A lone leucine sits on a helix, surrounded by lysines. It marks the site we are looking at on the gamma subunit of sarcosine oxidase from Alphaproteobacteria.

Here is the target: MSNLKLKPEPPIGFNKKSFGDLTLIEEDDFSIVSVSLSIDRLPAFKKFVLDNFKTNIPEVGKSKFTKNKNMRIIGLQPGQFFILFERNSHHPVNEIKNMFGNDLFYSDQSDSWSVITISGSTILNALERICQLDLSLENFKVNDAQRTSMEHIGVILIRVDKNEFLLFSPRSSCSSFFHALTTSAKNIL

And here is our starting minibinder, 67 residues long: GKLYLDDDDDVVVAVDENGEIYDYPFADFLKLAENFEDAEAYDADGNEVSYEEFLALVAEYAEELLR

Every structure, gain, loss and tie you will meet is a computational estimate, never a measurement. Mutations are always in the binder, and each mutant is compared with the reference, the best design so far.

We begin in the binder's loops with D8T/Y42K. D8 salt-bridges target K64 and hydrogen-bonds to N143, while Y42 rests against target K54. This variant is predicted to bind far less avidly than the reference, and no reliable pose emerges. Removing an acid and adding a lysine plausibly suits this positive surface poorly.

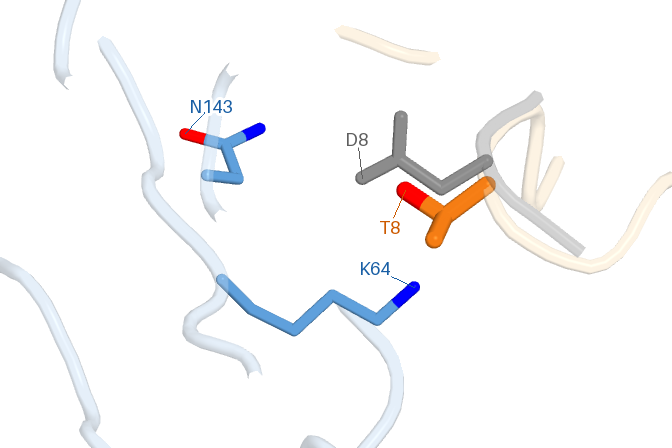
D8T, overlaid on the earlier pose near target K64 and N143, with the old side chain gray, the new one orange and target residues blue. These views use one predicted model apiece and draw its polar contacts as dashes; only those that persist from model to model count as bonds in the text.

Now D6E/D9V. Both loop aspartates pair with target K64; D6 also hydrogen-bonds to N56, and D9 lies near the like-charged E59. Binding drops steeply, per model, leaving the placement uncertain. Either mutation could disturb the pairing with K64.

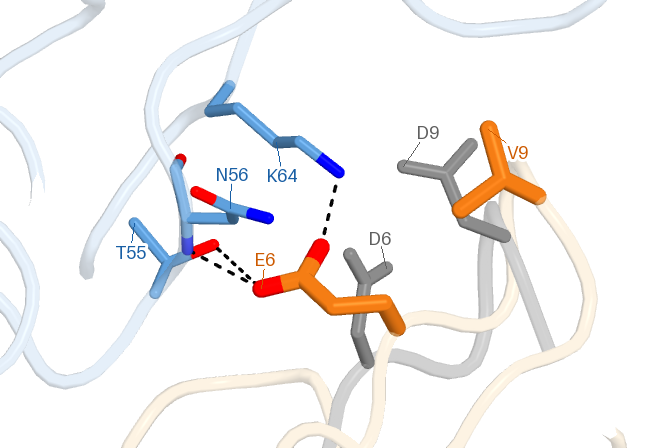
D6E and D9V with target T55, N56 and K64.

D6N/V15F/G46Y neutralizes that same D6 and enlarges strand residue V15, which grazes target K47 and L50, and loop residue G46, which grazes K54 and N68. Swapped into the reference, these changes severely impair predicted binding. Without a trustworthy pose, we cannot separate lost charge from added bulk.

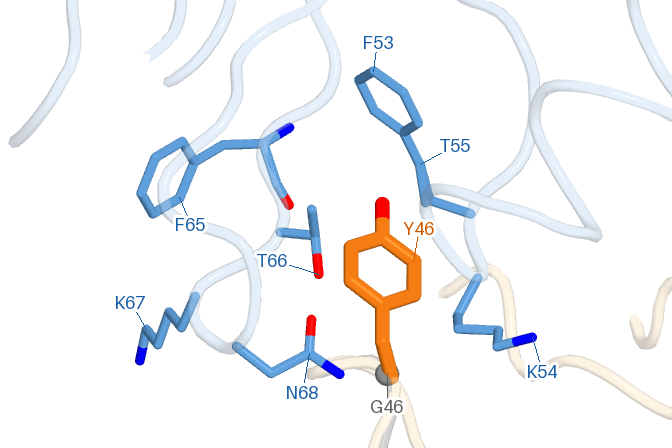
G46Y, overlaid on the earlier pose, with target F53, K54, T55 and F65 through N68.

D6E/A56E lengthens the partner of target N56 and K64 and alters a helix alanine with no lasting target contact. The expected effect on affinity is detrimental, and the pose is unresolved. Suspicion falls on the longer acid at position 6, though A56E could affect the fold.

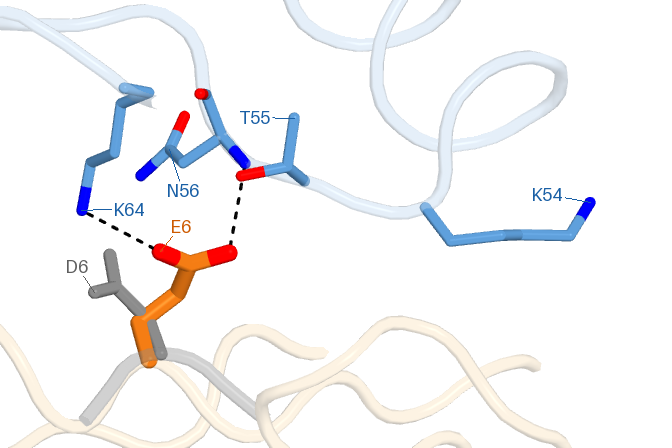
D6E with target K54, T55, N56 and K64.

In G19E/D45S, strand residue G19 brushes target K47, and loop residue D45 salt-bridges K67. The variant is expected to bind about as well as the reference. E19 gains a salt bridge to K47, but S45 scarcely reaches K67, and binder I21 slips off L50. Gains and losses may cancel.

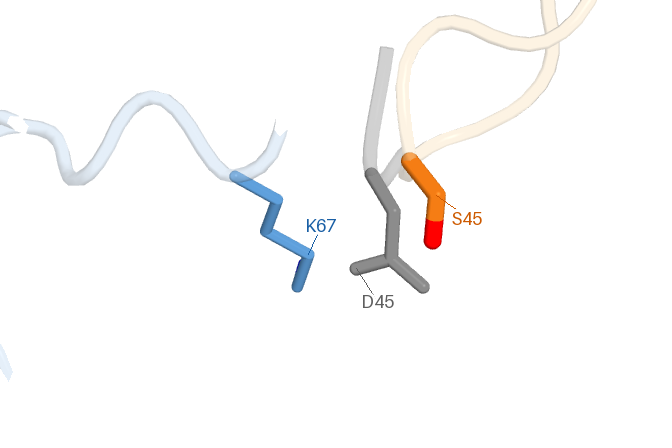
D45S with target K67.

Y4L/D9W/N47D changes loop residues: Y4 lies against target L50 and K54, D9 pairs with K64, and N47 skims N68. Modelled binding falls sharply, with no dependable pose. Losing the ring at position 4 is one possible cause.

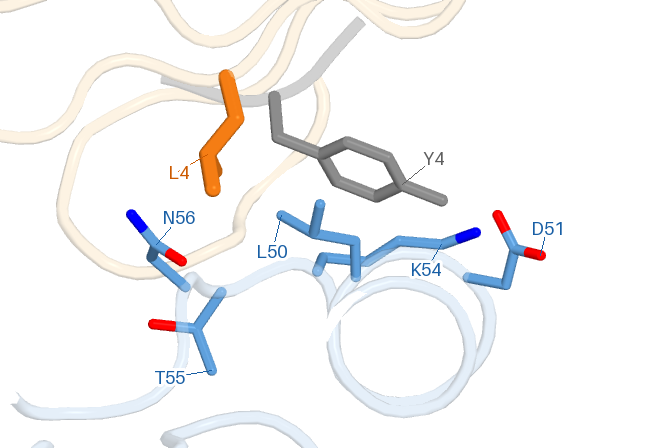
Y4L with target L50, D51, K54, T55 and N56.

Y4W/V15A enlarges that ring and trims the valine grazing target K47 and L50. These changes leave predicted binding essentially unaltered. W4 keeps the packing and hydrogen-bonds to the backbone of L50, while A15 loses touch. Either aromatic seems able to cover the leucine and the lysine's hydrocarbon stem.

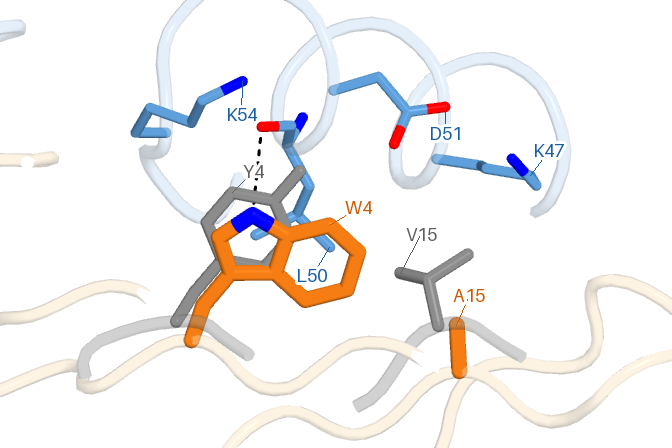
Y4W and V15A with target K47, L50, D51 and K54.

D8G/L32E removes the side chain linking to target K64 and N143 and changes a helix leucine away from the interface. No real effect on affinity is expected. G8 makes a backbone hydrogen bond to target K62, which may offset the lost contacts.

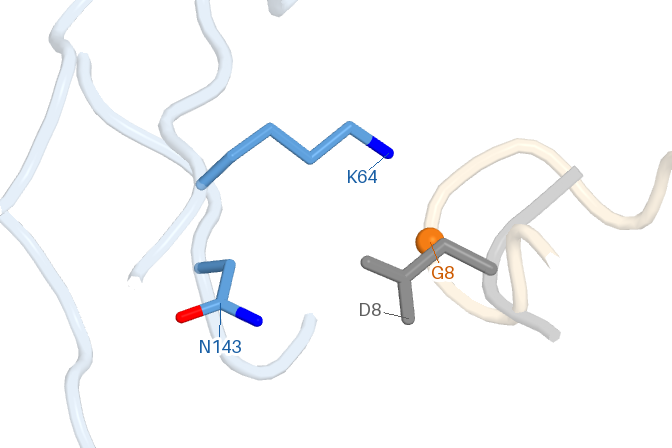
D8G with target K64 and N143.

Y4R/Y42E replaces both tyrosines leaning on target K54, one of which also covers L50. This variant is predicted to bind much less avidly, and it has no convincing pose. Charged side chains probably substitute poorly for those flat surfaces.

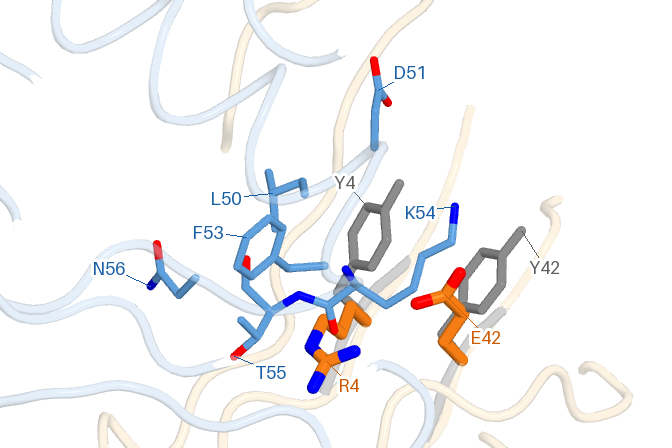
Y4R and Y42E, overlaid on the earlier pose, with target L50, D51 and F53 through N56.

Next is D23E/Y42W. Strand residue D23 salt-bridges target K46, and Y42 lies on K54. Binding rises, per model, and this becomes the reference. E23 keeps its bridge and adds a hydrogen bond to target N56, and W42 stays on K54, although binder I21 loses L50. Longer reach, a broader ring or both may help.

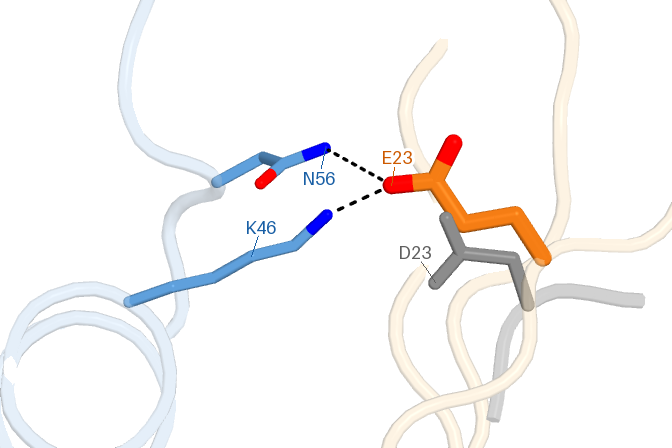
D23E with target K46 and N56.

D7E/D9K alters the acidic loop. D7 has no lasting target contact; D9 now bridges target K62 and K64 but sits near E59. Swapped in, the pair boosts predicted binding, and we carry it forward. E7 remains unengaged, while K9 settles against E59 despite nearby K46. Binder D6 now packs against N56, and I21 regains L50. Relieving repulsion from E59 may let the binder seat better.

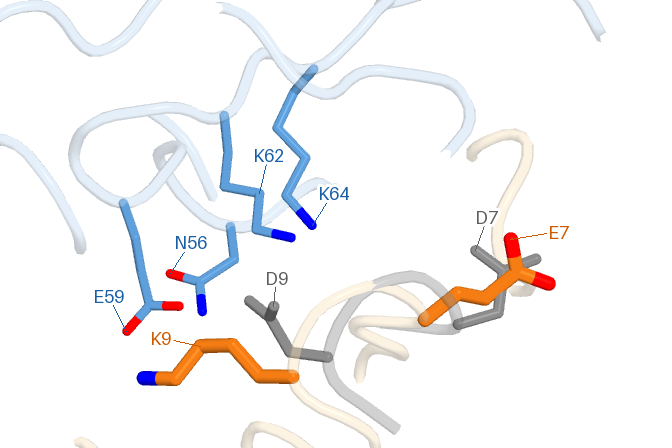
D9K and D7E with target N56, E59, K62 and K64.

L5F/D6E/K9D changes an unengaged loop leucine, the aspartate on target N56 and K64, and the lysine on E59. The computed effect on affinity is strongly detrimental. F5 stays unengaged, E6 adds contacts with target T55, and D9 bridges K64, while binder D8 trades K64 for N143. The new bonds do not explain the loss, but undoing K9 may contribute.

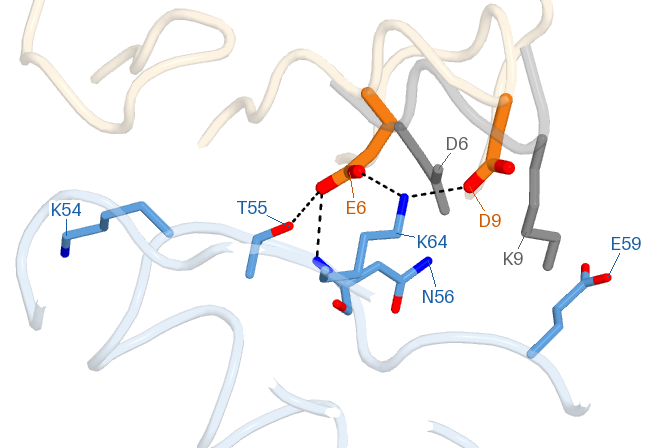
D6E and K9D with target K54, T55, N56, E59 and K64.

K9D/I21T/W42Y reverts the residues on target E59 and K54 and shrinks strand residue I21, which spans K46, K47 and L50. The variant is expected to bind far less avidly. D9 bridges K64 and Y42 holds K54, but T21 reaches only K46. Lost hydrophobic cover is a reasonable suspect, alongside the reversions.

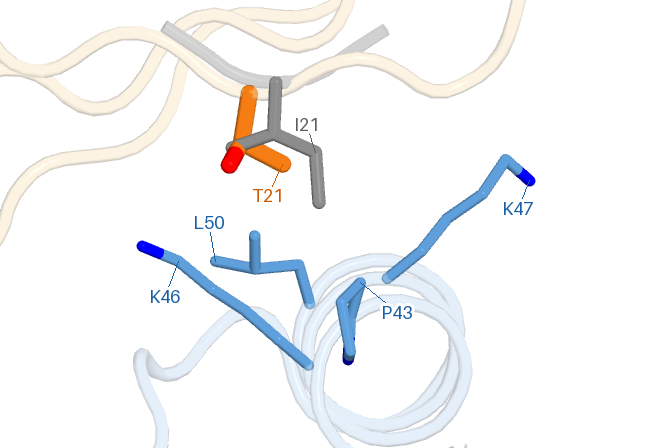
I21T with target P43, K46, K47 and L50.

K2R/I21N/D45N alters a loop lysine brushing target D51, that same isoleucine, and the aspartate paired with K67. Binding plunges, per model, and no pose is credible. A polar residue over L50 and a neutralized acid could both be costly.

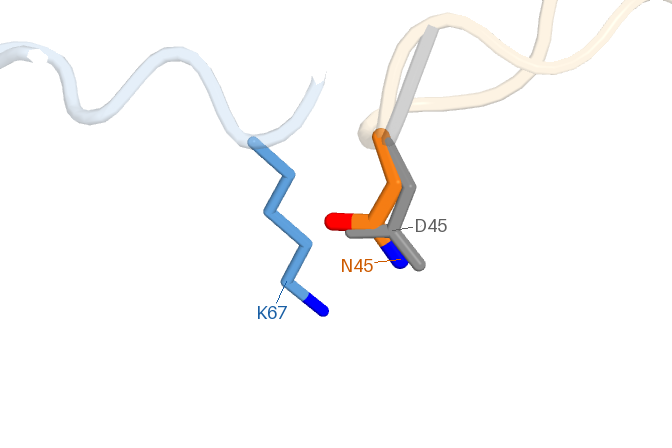
D45N, overlaid on the earlier pose, with target K67.

K9R/E23D/W42F revisits the residues meeting target E59, K46 with N56, and K54, respectively. Together they greatly impair predicted binding. R9 salt-bridges E59 and bonds to the I57 backbone, but approaches K64. D23 keeps K46 without N56, and F42 stays on K54. Shrinking positions 23 and 42 may undo the earlier gain.

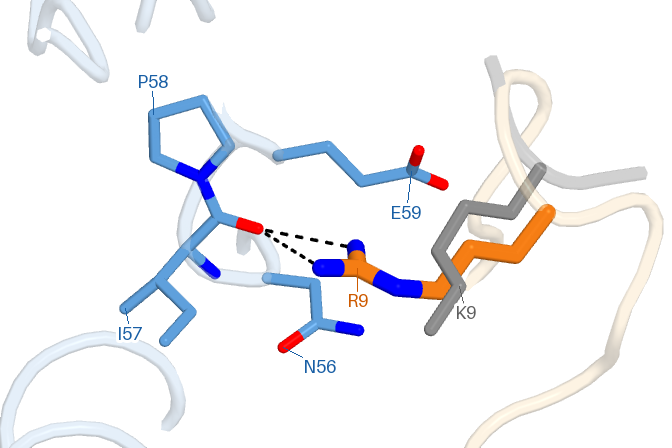
K9R with target N56, I57, P58 and E59.

K9R/V15I/D43N changes the lysine on target E59, the valine grazing K47 and L50, and a loop aspartate skimming K54. The expected effect on affinity is detrimental. R9 bridges E59, still near K46; I15 packs against K47 and L50; N43 remains marginal. These contacts leave the decline unexplained.

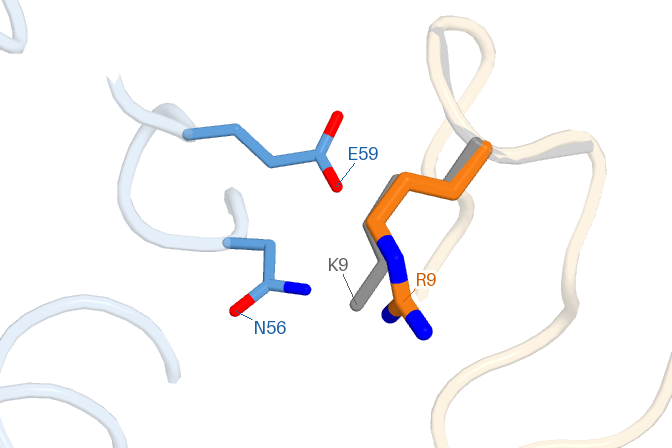
K9R with target N56 and E59.

In V13P/A44G/D45Y, strand residue V13 touches target L50 and N56, loop residue A44 has no lasting contact, and D45 pairs with K67. This variant is predicted to bind more avidly, and it becomes the reference. P13 keeps only N56, and G44 brushes T55 and F65. Y45 lies against F65 and K67, hydrogen-bonds to N143, and pairs backbone to backbone with K67, which binder N47 now also touches. The ring may outweigh the lost salt bridge, though the mutations share the credit.

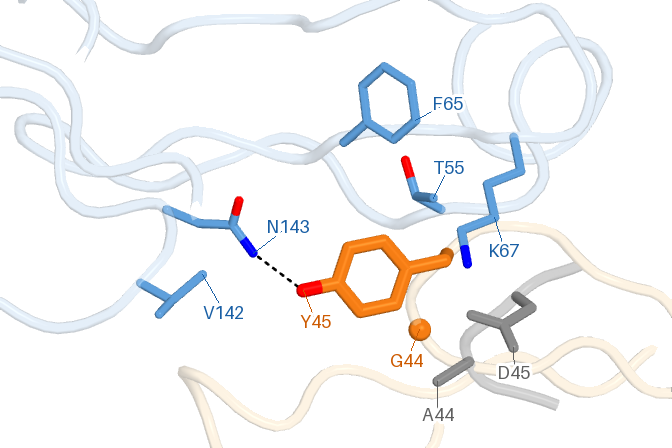
D45Y and A44G with target T55, F65, K67, V142 and N143.

D8L/D43Q/G44T changes the aspartate bridging target K64, the one skimming K54, and the glycine beside T55 and F65. Modelled binding drops heavily, with no secure pose. The loop may need glycine's flexibility, or leucine may sit badly by K64.

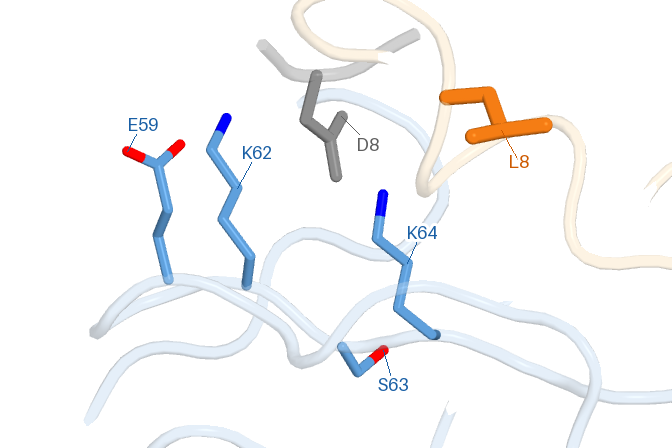
D8L, overlaid on the earlier pose, with target E59, K62, S63 and K64.

So our best design carries D7E/D9K/V13P/D23E/Y42W/A44G/D45Y. It is predicted to bind far better than the start, with a confidently modelled interface.

Here is its sequence: GKLYLDEDKDVVPAVDENGEIYEYPFADFLKLAENFEDAEAWDGYGNEVSYEEFLALVAEYAEELLR

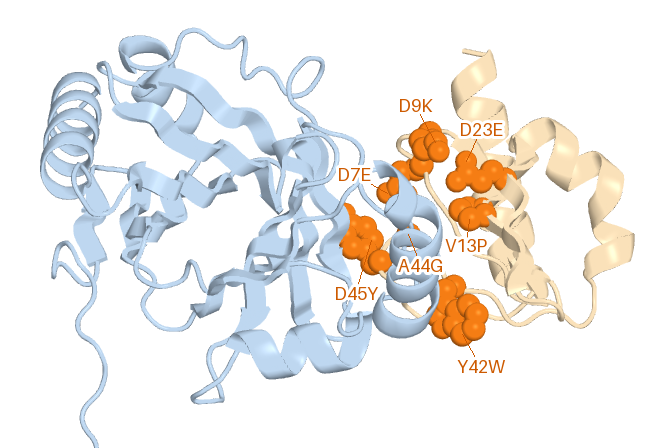
The final complex, target pale blue and binder pale orange, with side chains that differ from the start as orange spheres.

What does this target want? Remembering that the mutations always came in groups, the predictions favor hydrophobic cover for its leucine and lysine stems: tyrosine or tryptophan at binder position 4 over L50 and K54, isoleucine at 21 across K46, K47 and L50, tryptophan at 42 on K54, and tyrosine at 45 against F65 and K67, accompanied by G44 and P13.

They also favor well-placed charges: aspartate at 6 for target N56 and K64, glutamate at 23 for K46 and N56, and lysine at 9 beside E59. Binder position 8 can pair with K64 as aspartate, although glycine appears tolerated.

The predictions lean against lengthening or neutralizing binder D6, making position 21 polar, replacing the aromatics at 4 and 42 with charges, and putting aspartate or arginine in place of K9. Even on a surface this rich in lysine, an extra salt bridge does not guarantee better predicted binding.